Researcher: The target is a Cyanovirin-N domain-containing protein from Talaromyces: MQFSALLAAAATLLATASAGGFSKSCTSCRLGSSNTLYGCLCTNDAGKEIYNIVDLNKCMVNVNGQLIARANGDFGPSCTADGQNDQYTPCWTCGNGSGTDQSCPTLDDFLSNQNGALVCDV

The starting minibinder is: QQQQQQQQALEQFNLGSQFLKEELSPEMIKKFAKMSIEDLEKKFEQLLQIYLRMVELVKEMKPKDAKKKLKELKKFMIILTKMFKMVLKKKQ

Structure prediction before any mutation:
Amino acid sequence: MQFSALLAAAATLLATASAGGFSKSCTSCRLGSSNTLYGCLCTNDAGKEIYNIVDLNKCMVNVNGQLIARANGDFGPSCTADGQNDQYTPCWTCGNGSGTDQSCPTLDDFLSNQNGALVCDV
Amino acid sequence: QQQQQQQQALEQFNLGSQFLKEELSPEMIKKFAKMSIEDLEKKFEQLLQIYLRMVELVKEMKPKDAKKKLKELKKFMIILTKMFKMVLKKKQ
């Protein structure tokens, strides 16, 4: 019983700590003019703010005009930056085969801050 | 482990360099004159933070890489200095 409870608690904490959540410790987030580089000031484990940039092509794919989290999806060539809902939810206009759709992915679902580095959790 | 840290520093530097090249392209510089002073100041502060981070990253690189990347940093500093002077002029 004691070992089982400890293992279950450890597994639960690891699962919750690995899912997204960069918005809790990153600020001043902005897309670059190429539409795929995304930079933020992120607090590392030592409490220092580190400016970090992630290439979102490593994090998302365009599936018929909708941006979905996927490793190395290379969405940039088929999308153009199109404003934002907030600094953590940028928007793109993406091709869908016959036209375009707007997609505003919640980056917080799959981007995490790992000791000041932005990491795709895909 | 030291080689992996040096490679990570180079990779982050190159992302920063790409970001600065895009934001400081001749096309983007033409737009600076039409920007509000508030927007231009915020953009300058962001680009300066990226530049300063890149300076820190050079210290973690192999010497041969650092020497080459210092040349890139000198180019960016020249452009950023011109941008700062534009900010000061708009405040007059």
């Amino acid at each position: 019983m004691q070992f089982s409870a400890l293992l279950a608690a450890a597994a639960t904490l690891l699962a919750t700590a690995s899912a997204g959540g960069f918005s809790k410790s990153c600020t001043s987030c902005r897309l670059g003019s190429s539409n795929t580089l995304y930079g933020c000031l992120c607090t590392n484990d030592a409490g220092k703010e580190i400016y970090n940039i992630v290439d979102l092509n490593k994090c998302m794919v365009n599936v018929n005009g909708q941006l979905i989290a996927r490793a190395n999806g290379d969405f940039g060539p088929s999308c153009t930056a199109d404003g934002q809902n907030d600094q953590y939810t940028p928007c793109w206009t993406c091709g869908n085969g016959s036209g375009t759709d707007q997609s505003c992915p919640t980056l917080d679902d799959f981007l995490s801050n790992q000791n000041g580095a932005l990491v795709c959790d895909v | 482990q030291q080689q992996q840290q040096q490679q990570q520093a180079l990779e982050q530097f190159n992302l920063g360099s790409q970001f600065l090249k895009e934001e400081l392209s001749p096309e983007m510089i033409k737009k600076f004159a039409k920007m509000s002073i508030e927007d231009l100041e915020k953009k300058f502060e962001q680009l300066l933070q990226i530049y300063l981070r890149m300076v820190e990253l050079v210290k973690e690189m192999k010497p041969k890489d650092a020497k080459k990347k210092l040349k890139e940093l000198k180019k960016f500093m020249i452009i950023l200095t011109k941008m700062f002077k534009m900010v000061l002029k708009k405040k007059q």

Modeller: All structures and binding outcomes here are computed predictions, not measurements.

Researcher: The first candidate is E22D+Q49I+R53S. Binder Glu22 hydrogen-bonds to target loop residues Ser33 and Ser34, binder Gln49 grazes target Leu41 and Tyr51, and binder Arg53 rests against target Ile50 and Tyr51. Will these mutations let the binder engage more strongly?

Modeller: Yes, far more strongly in the prediction, and all three carry forward. Binder Asp22 still holds the loop, though not its Ser34 backbone. Binder Ile49 settles against target Leu41 and Tyr51, while binder Ser53 only brushes that tyrosine and Gln46 leaves it. The new hydrophobic contact may help, but no mutation is isolated.

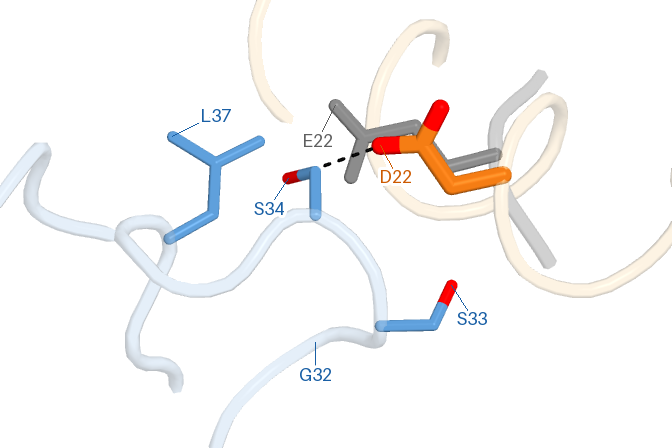
E22D beside target Gly32, Ser33, Ser34 and Leu37, with the old side chain gray, the new one orange and target residues blue. Throughout, dashed lines are the polar contacts of just the one model drawn; the text goes by what most predictions agree on, which may be fewer bonds.

Researcher: Binder Leu15 touches target Ile53, and binder Gln46 hydrogen-bonds to target Arg30. In what direction, if any, would L15I+Q46D move binding?

Modeller: Sharply downward, by prediction. No reliable pose emerges, so contacts cannot explain the drop.

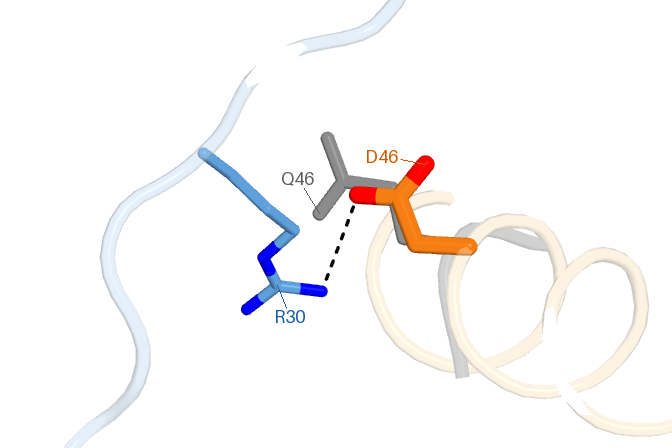
Q46D with target Arg30.

Researcher: Binder Lys43, on helix 3, sits near the similarly positive target Arg30, while binder Leu88 has no lasting target contact. Would K43D+L88E be a step backward?

Modeller: No, a predicted step forward, and both mutations stay. Binder Asp43 forms a salt bridge with target Arg30, while binder Glu88 finds no partner. Turning repulsion into attraction is the likely benefit, although the two changes come together.

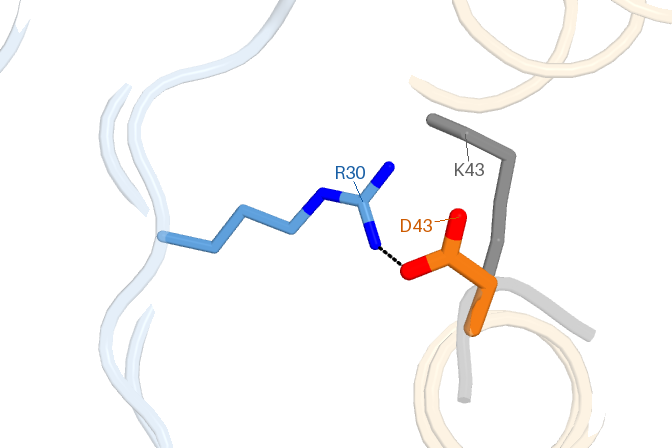
K43D with target Arg30.

Researcher: Neither Leu10 on the binder's helix 1 nor Phe32 on helix 2 steadily touches the target. What's L10I+F32K likely to do to binding?

Modeller: Likely enhance it, making this the best design so far in the predictions. Binder Ile10 stays off the interface, and Lys32 brings positive charge near target Arg30, which is normally unfavorable. The contacts don't explain this gain.

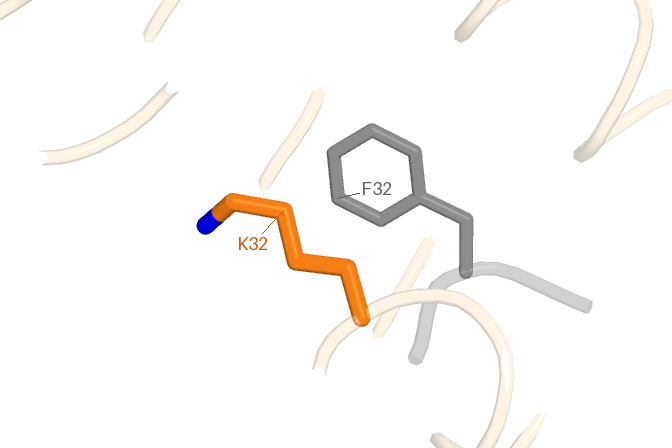
F32K, with no target residue near enough to draw.

Researcher: Binder Asp22 hydrogen-bonds to target Ser34. Binder Glu23 forms a salt bridge with target Arg30 and hydrogen bonds with Ser33. Does D22A+E23F compromise binding relative to the best design so far?

Modeller: Yes, it severely compromises predicted binding. Binder Ala22 only skims target Ser33, and binder Phe23 lies against target Arg30 and Gly32. Neither side chain can replace the lost polar bonds, which this patch probably needs.

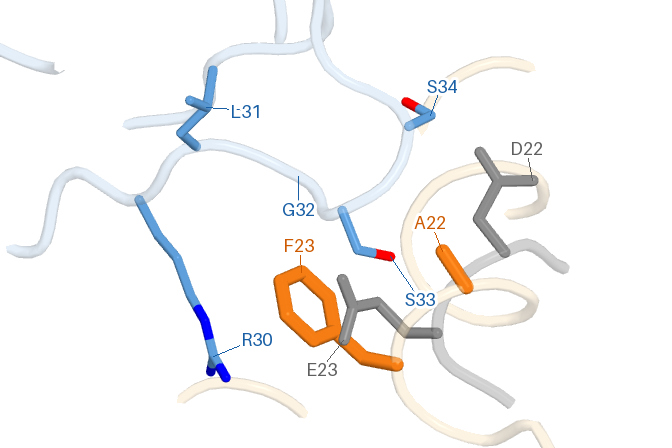
D22A+E23F with target Arg30 through Ser34.

Researcher: Binder Glu23 and Gln46 both hold target Arg30. Will E23Q+Q46N, which keeps both polar, strengthen the engagement?

Modeller: No, it is predicted to be much weaker, with no dependable pose. Removing one side chain's charge and shortening the other may loosen the hold on that arginine.

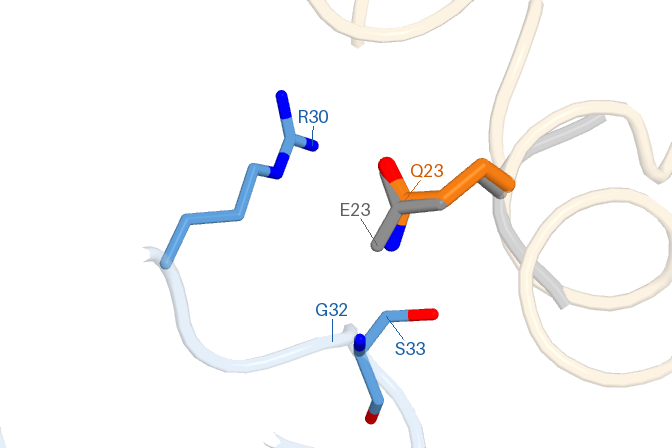
E23Q laid onto the earlier design's pose, with target Arg30, Gly32 and Ser33.

Researcher: Binder Phe19 spreads across target Arg30, Leu31, Gly32, Leu37 and Ile53. Binder Leu73, on helix 4, is outside the interface. Which way, if any, would F19L+L73I move binding?

Modeller: Upward in the prediction, and both are kept. Binder Leu19 retains only target Leu37, and binder Ile73 makes no steady contact. Binder Asp22 now hydrogen-bonds to target Asn35, and binder Ser53 meets target Tyr51. The smaller leucine may let other residues settle better, though L73I could contribute.

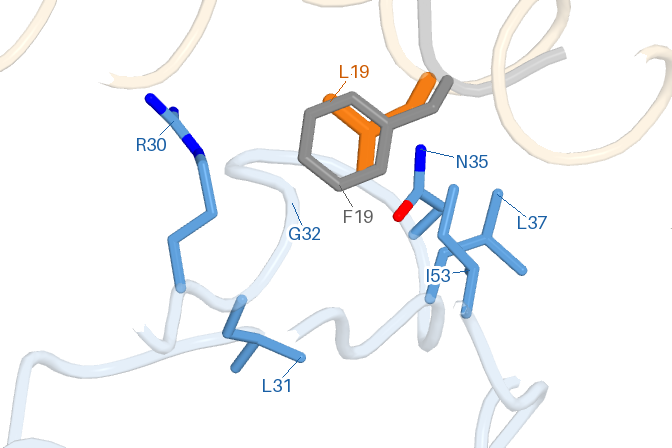
F19L with target Arg30, Leu31, Gly32, Asn35, Leu37 and Ile53.

Researcher: With binder Leu19 on target Leu37, and binder Gln46 hydrogen-bonded to target Arg30, would L19I+Q46E be a step backward?

Modeller: Yes, modelled binding worsens. Binder Ile19 adds contact with target Ile53, and binder Glu46 makes a salt bridge with target Arg30. However, binder Asp22 and Glu23 lose hydrogen bonds to target Asn35 and the Ser33 side chain, respectively. Those loop losses may outweigh the gains.

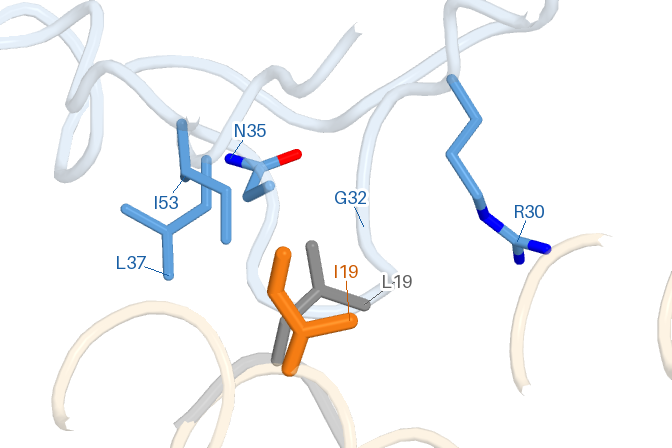
L19I with target Arg30, Gly32, Asn35, Leu37 and Ile53.

Researcher: Q46L+L70K replaces that same binder glutamine beside target Arg30, plus binder Leu70, which has no regular target partner. What's it likely to do to binding?

Modeller: Likely diminish it, according to the prediction. Binder Leu46 still leans on target Arg30, and binder Lys70 remains unengaged. Leucine's side chain cannot hydrogen-bond, which plausibly accounts for the loss.

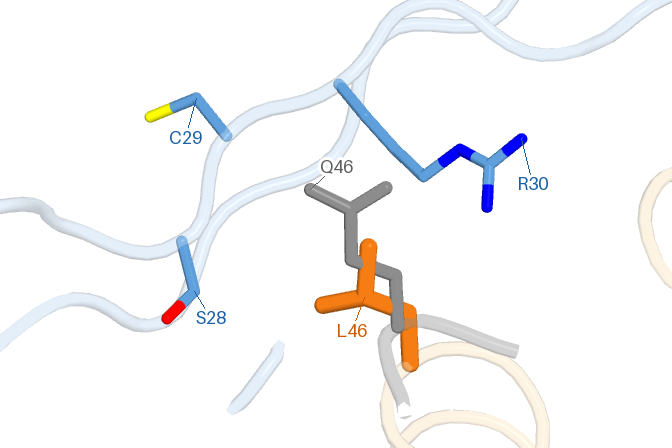
Q46L with target Ser28, Cys29 and Arg30.

Researcher: Binder Glu23, Gln46 and Ile50 all contact target Arg30, with the isoleucine also touching target Tyr51. Does E23T+Q46E+I50E compromise binding?

Modeller: Yes, predicted binding falls steeply. The binder adopts a different pose in which none of the new residues keeps a target contact. Losing a salt bridge while putting charge at a hydrophobic contact may undo the original fit.

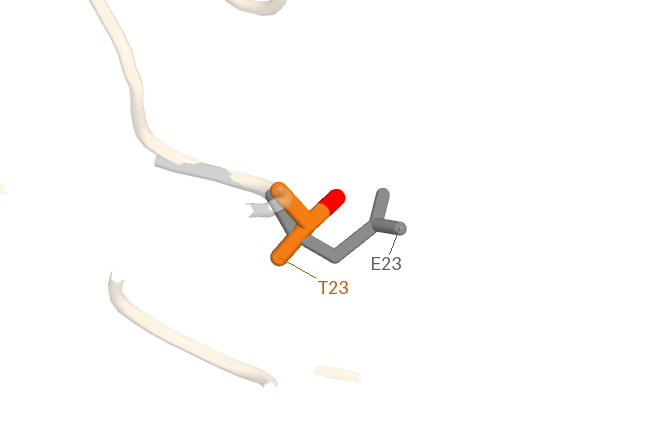
E23T, with the old binder laid onto the new pose and no target residue close enough to draw.

Researcher: Binder Gln12 lies against target Asn52 and hydrogen-bonds to the backbone of target Ile53. Binder Phe13 has no stable contact. Will Q12N+F13V let the binder hold more strongly?

Modeller: No, less strongly, as computed. Binder Asn12 hydrogen-bonds to target Asn52 and the Tyr51 and Ile53 backbones, while binder Val13 stays uninvolved. Binder Glu56 even gains a salt bridge with target Lys48. But binder Asp22 loses target Asn35, and binder Ile49 loses target Tyr51, which may matter more than the added bonds.

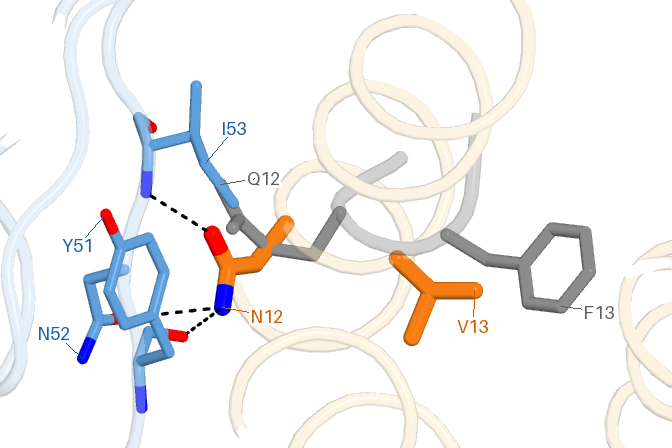
Q12N+F13V with target Tyr51, Asn52 and Ile53.

Researcher: Binder Gln1 and Lys42 lack steady contacts, while Gln46 bonds to target Arg30. In what direction, if any, would Q1N+K42A+Q46L move binding?

Modeller: Downward, the prediction says. Binder Asn1 and Ala42 remain unengaged, and Leu46 again touches target Arg30 without a hydrogen bond. Binder Leu19 and Asp22 also switch to target Ile53 and Ser34, respectively. Both Q46L candidates decline, suggesting that the glutamine's bond is useful.

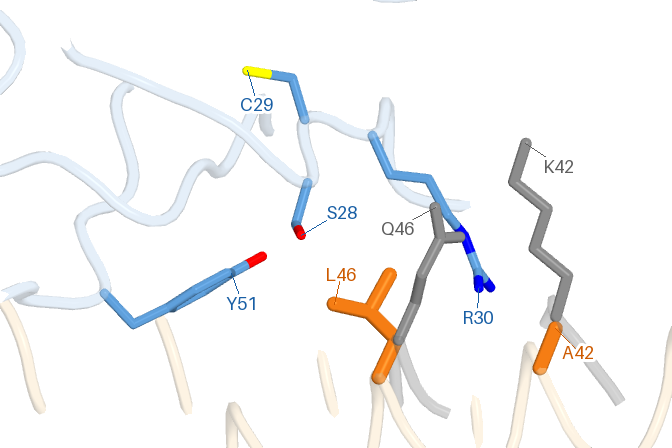
K42A+Q46L with target Ser28, Cys29, Arg30 and Tyr51.

Researcher: Binder Gly16 just brushes target Ile53, and binder Leu52 and Phe76 sit outside the interface. Would G16A+L52G+F76V be a step backward?

Modeller: No, more like standing still in predicted binding, so the best design so far is unchanged. Binder Ala16 still only grazes target Ile53, and the other two gain no contacts, consistent with these positions contributing little directly.

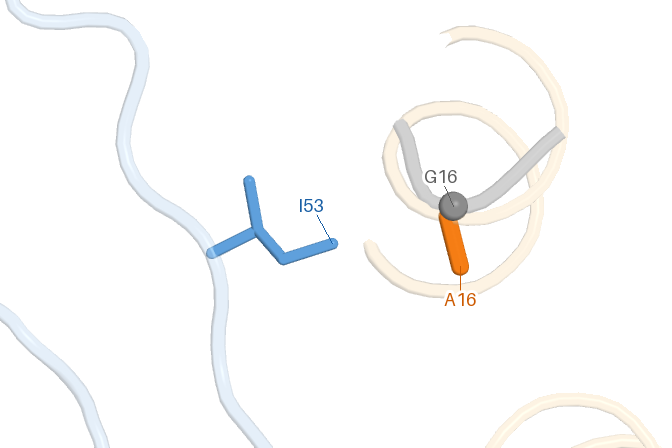
G16A with target Ile53.

Researcher: Binder Gln12 engages target Asn52 and Ile53, and binder Ser53 rests on target Tyr51. What's Q12K+S53L likely to do to binding?

Modeller: Likely diminish it greatly, and the prediction cannot place the binder with confidence. Both mutations alter residues facing one target strand, so added charge or bulk there could be responsible.

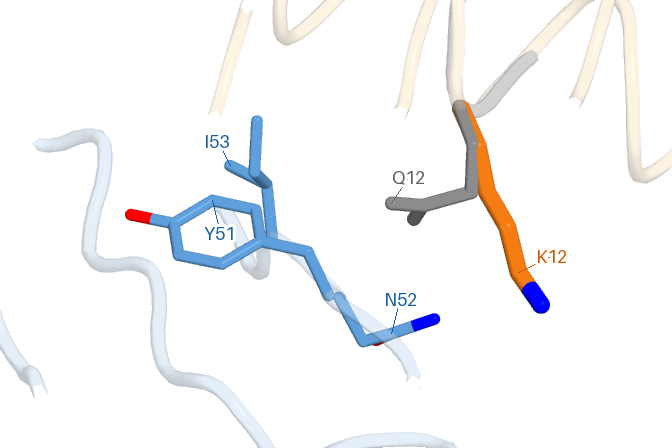
Q12K laid onto the earlier design's pose, with target Tyr51, Asn52 and Ile53.

Researcher: Binder Gln12 bonds to that strand's backbone, binder Leu19 touches target Leu37, and binder Lys75 has no steady partner. Does Q12N+L19F+K75E compromise binding relative to the best design so far?

Modeller: Yes, heavily, as modelled. Binder Asn12 scarcely reaches target Asn52, and binder Glu75 adds no contact. Binder Phe19 regains its broad footprint, while Asp22 trades target Asn35 for Ser34. A weaker strand attachment and a shifted loop contact may both contribute.

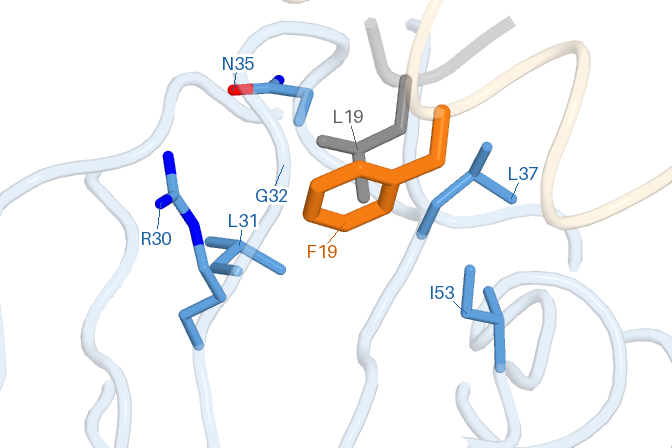
L19F with target Arg30, Leu31, Gly32, Asn35, Leu37 and Ile53.

Researcher: Binder Glu23 and Asp43 each form a salt bridge with target Arg30, and the glutamate also holds target Ser33. Will E23Q+D43E make the binder engage more strongly?

Modeller: No, far less strongly, by prediction. Binder Glu43 preserves its salt bridge, but Gln23 only hydrogen-bonds to target Arg30 and releases Ser33. Binder Asp22 loses target Asn35 too. That points toward position 23, without isolating it.

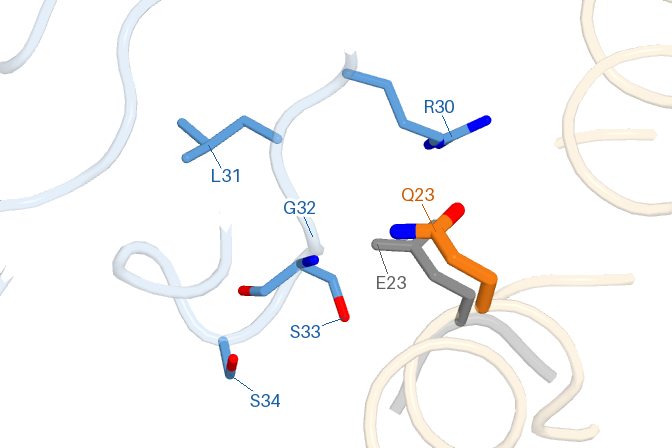
E23Q with target Arg30 through Ser34.

Researcher: Q12N+E23D shortens binder Gln12, which contacts target Asn52 and Ile53, and binder Glu23, which contacts target Arg30 and Ser33. Which way, if any, would binding move?

Modeller: Far downward in the prediction. The pose changes, and neither new residue holds the target. Their functional groups are preserved, so reach appears to matter as well as chemistry.

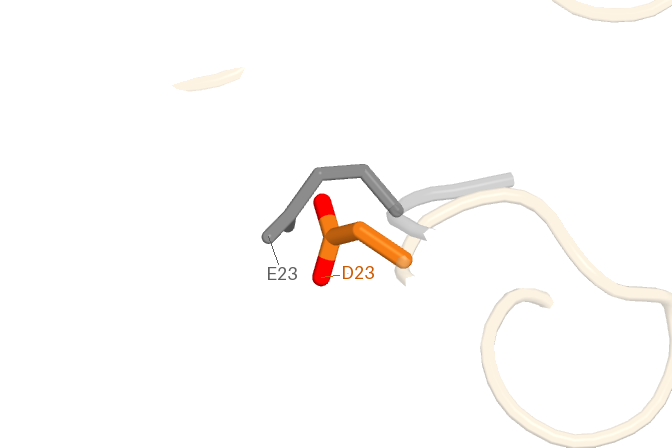
E23D, with the old binder laid onto the new pose and no target residue within drawing range.

Researcher: Binder Leu15 and Leu19 rest on target Ile53 and Leu37, respectively. Would L15I+L19M be a step backward?

Modeller: Yes, predicted binding worsens greatly. Binder Ile15 touches both those target residues, and binder Met19 moves onto target Arg30, Gly32 and Ile53. Binder Asp22 exchanges target Asn35 for Ser33 and Ser34, and binder Ser53 loses target Tyr51. Both replacements are hydrophobic, so side-chain shape probably matters here.

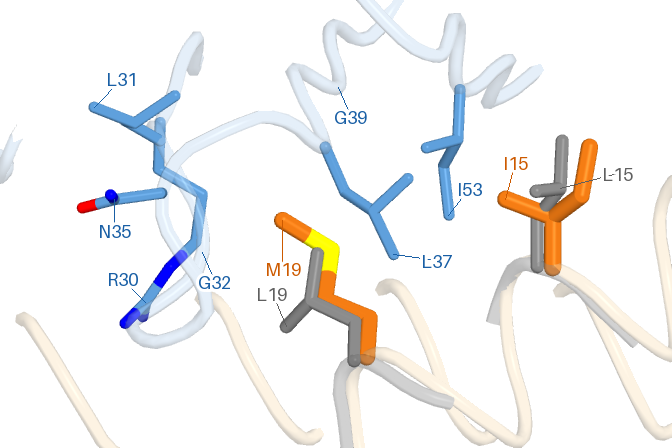
L15I+L19M with target residues including Arg30, Gly32, Asn35, Leu37 and Ile53.

Researcher: Which design is best overall?

Modeller: The one carrying L10I+F19L+E22D+F32K+K43D+Q49I+R53S+L73I+L88E, which has a confidently modelled interface and is predicted to bind far better than the start: QQQQQQQQAIEQFNLGSQLLKDELSPEMIKKKAKMSIEDLEKDFEQLLIIYLSMVELVKEMKPKDAKKKLKEIKKFMIILTKMFKMVEKKKQ

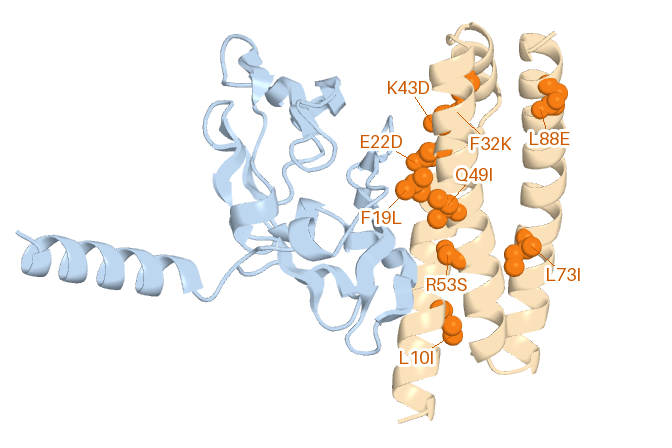
The whole final complex, with the target pale blue, the binder pale orange and side chains that differ from the start as orange spheres.

Researcher: What does this target want from a binder?

Modeller: The predictions favor an interface carried by binder helices 1 and 3, though the mutations always come in groups, so individual preferences are inferences.

Around target Arg30, they favor acidic binder residues, Glu23 and Asp43, with Gln46 as a neutral hydrogen-bond partner. Binder Glu23 and Asp22 also hold the target loop at Ser33 and Asn35, while binder Gln12 has the length to bond to the target's Ile53 backbone.

For the hydrophobic surface, they favor binder leucines at 15 and 19 against target Ile53 and Leu37, with binder Gln18 also on that leucine. Binder Ile49, Ile50 and the small Ser53 cover target Tyr51.

They disfavor candidates that neutralize or shorten binder Glu23, replace Gln12 or Gln46, put charge at 50, or reshape the two leucines. Extra contacts alone are a poor guide, since several candidates gain them while losing the bond to target Asn35, and are predicted to bind worse.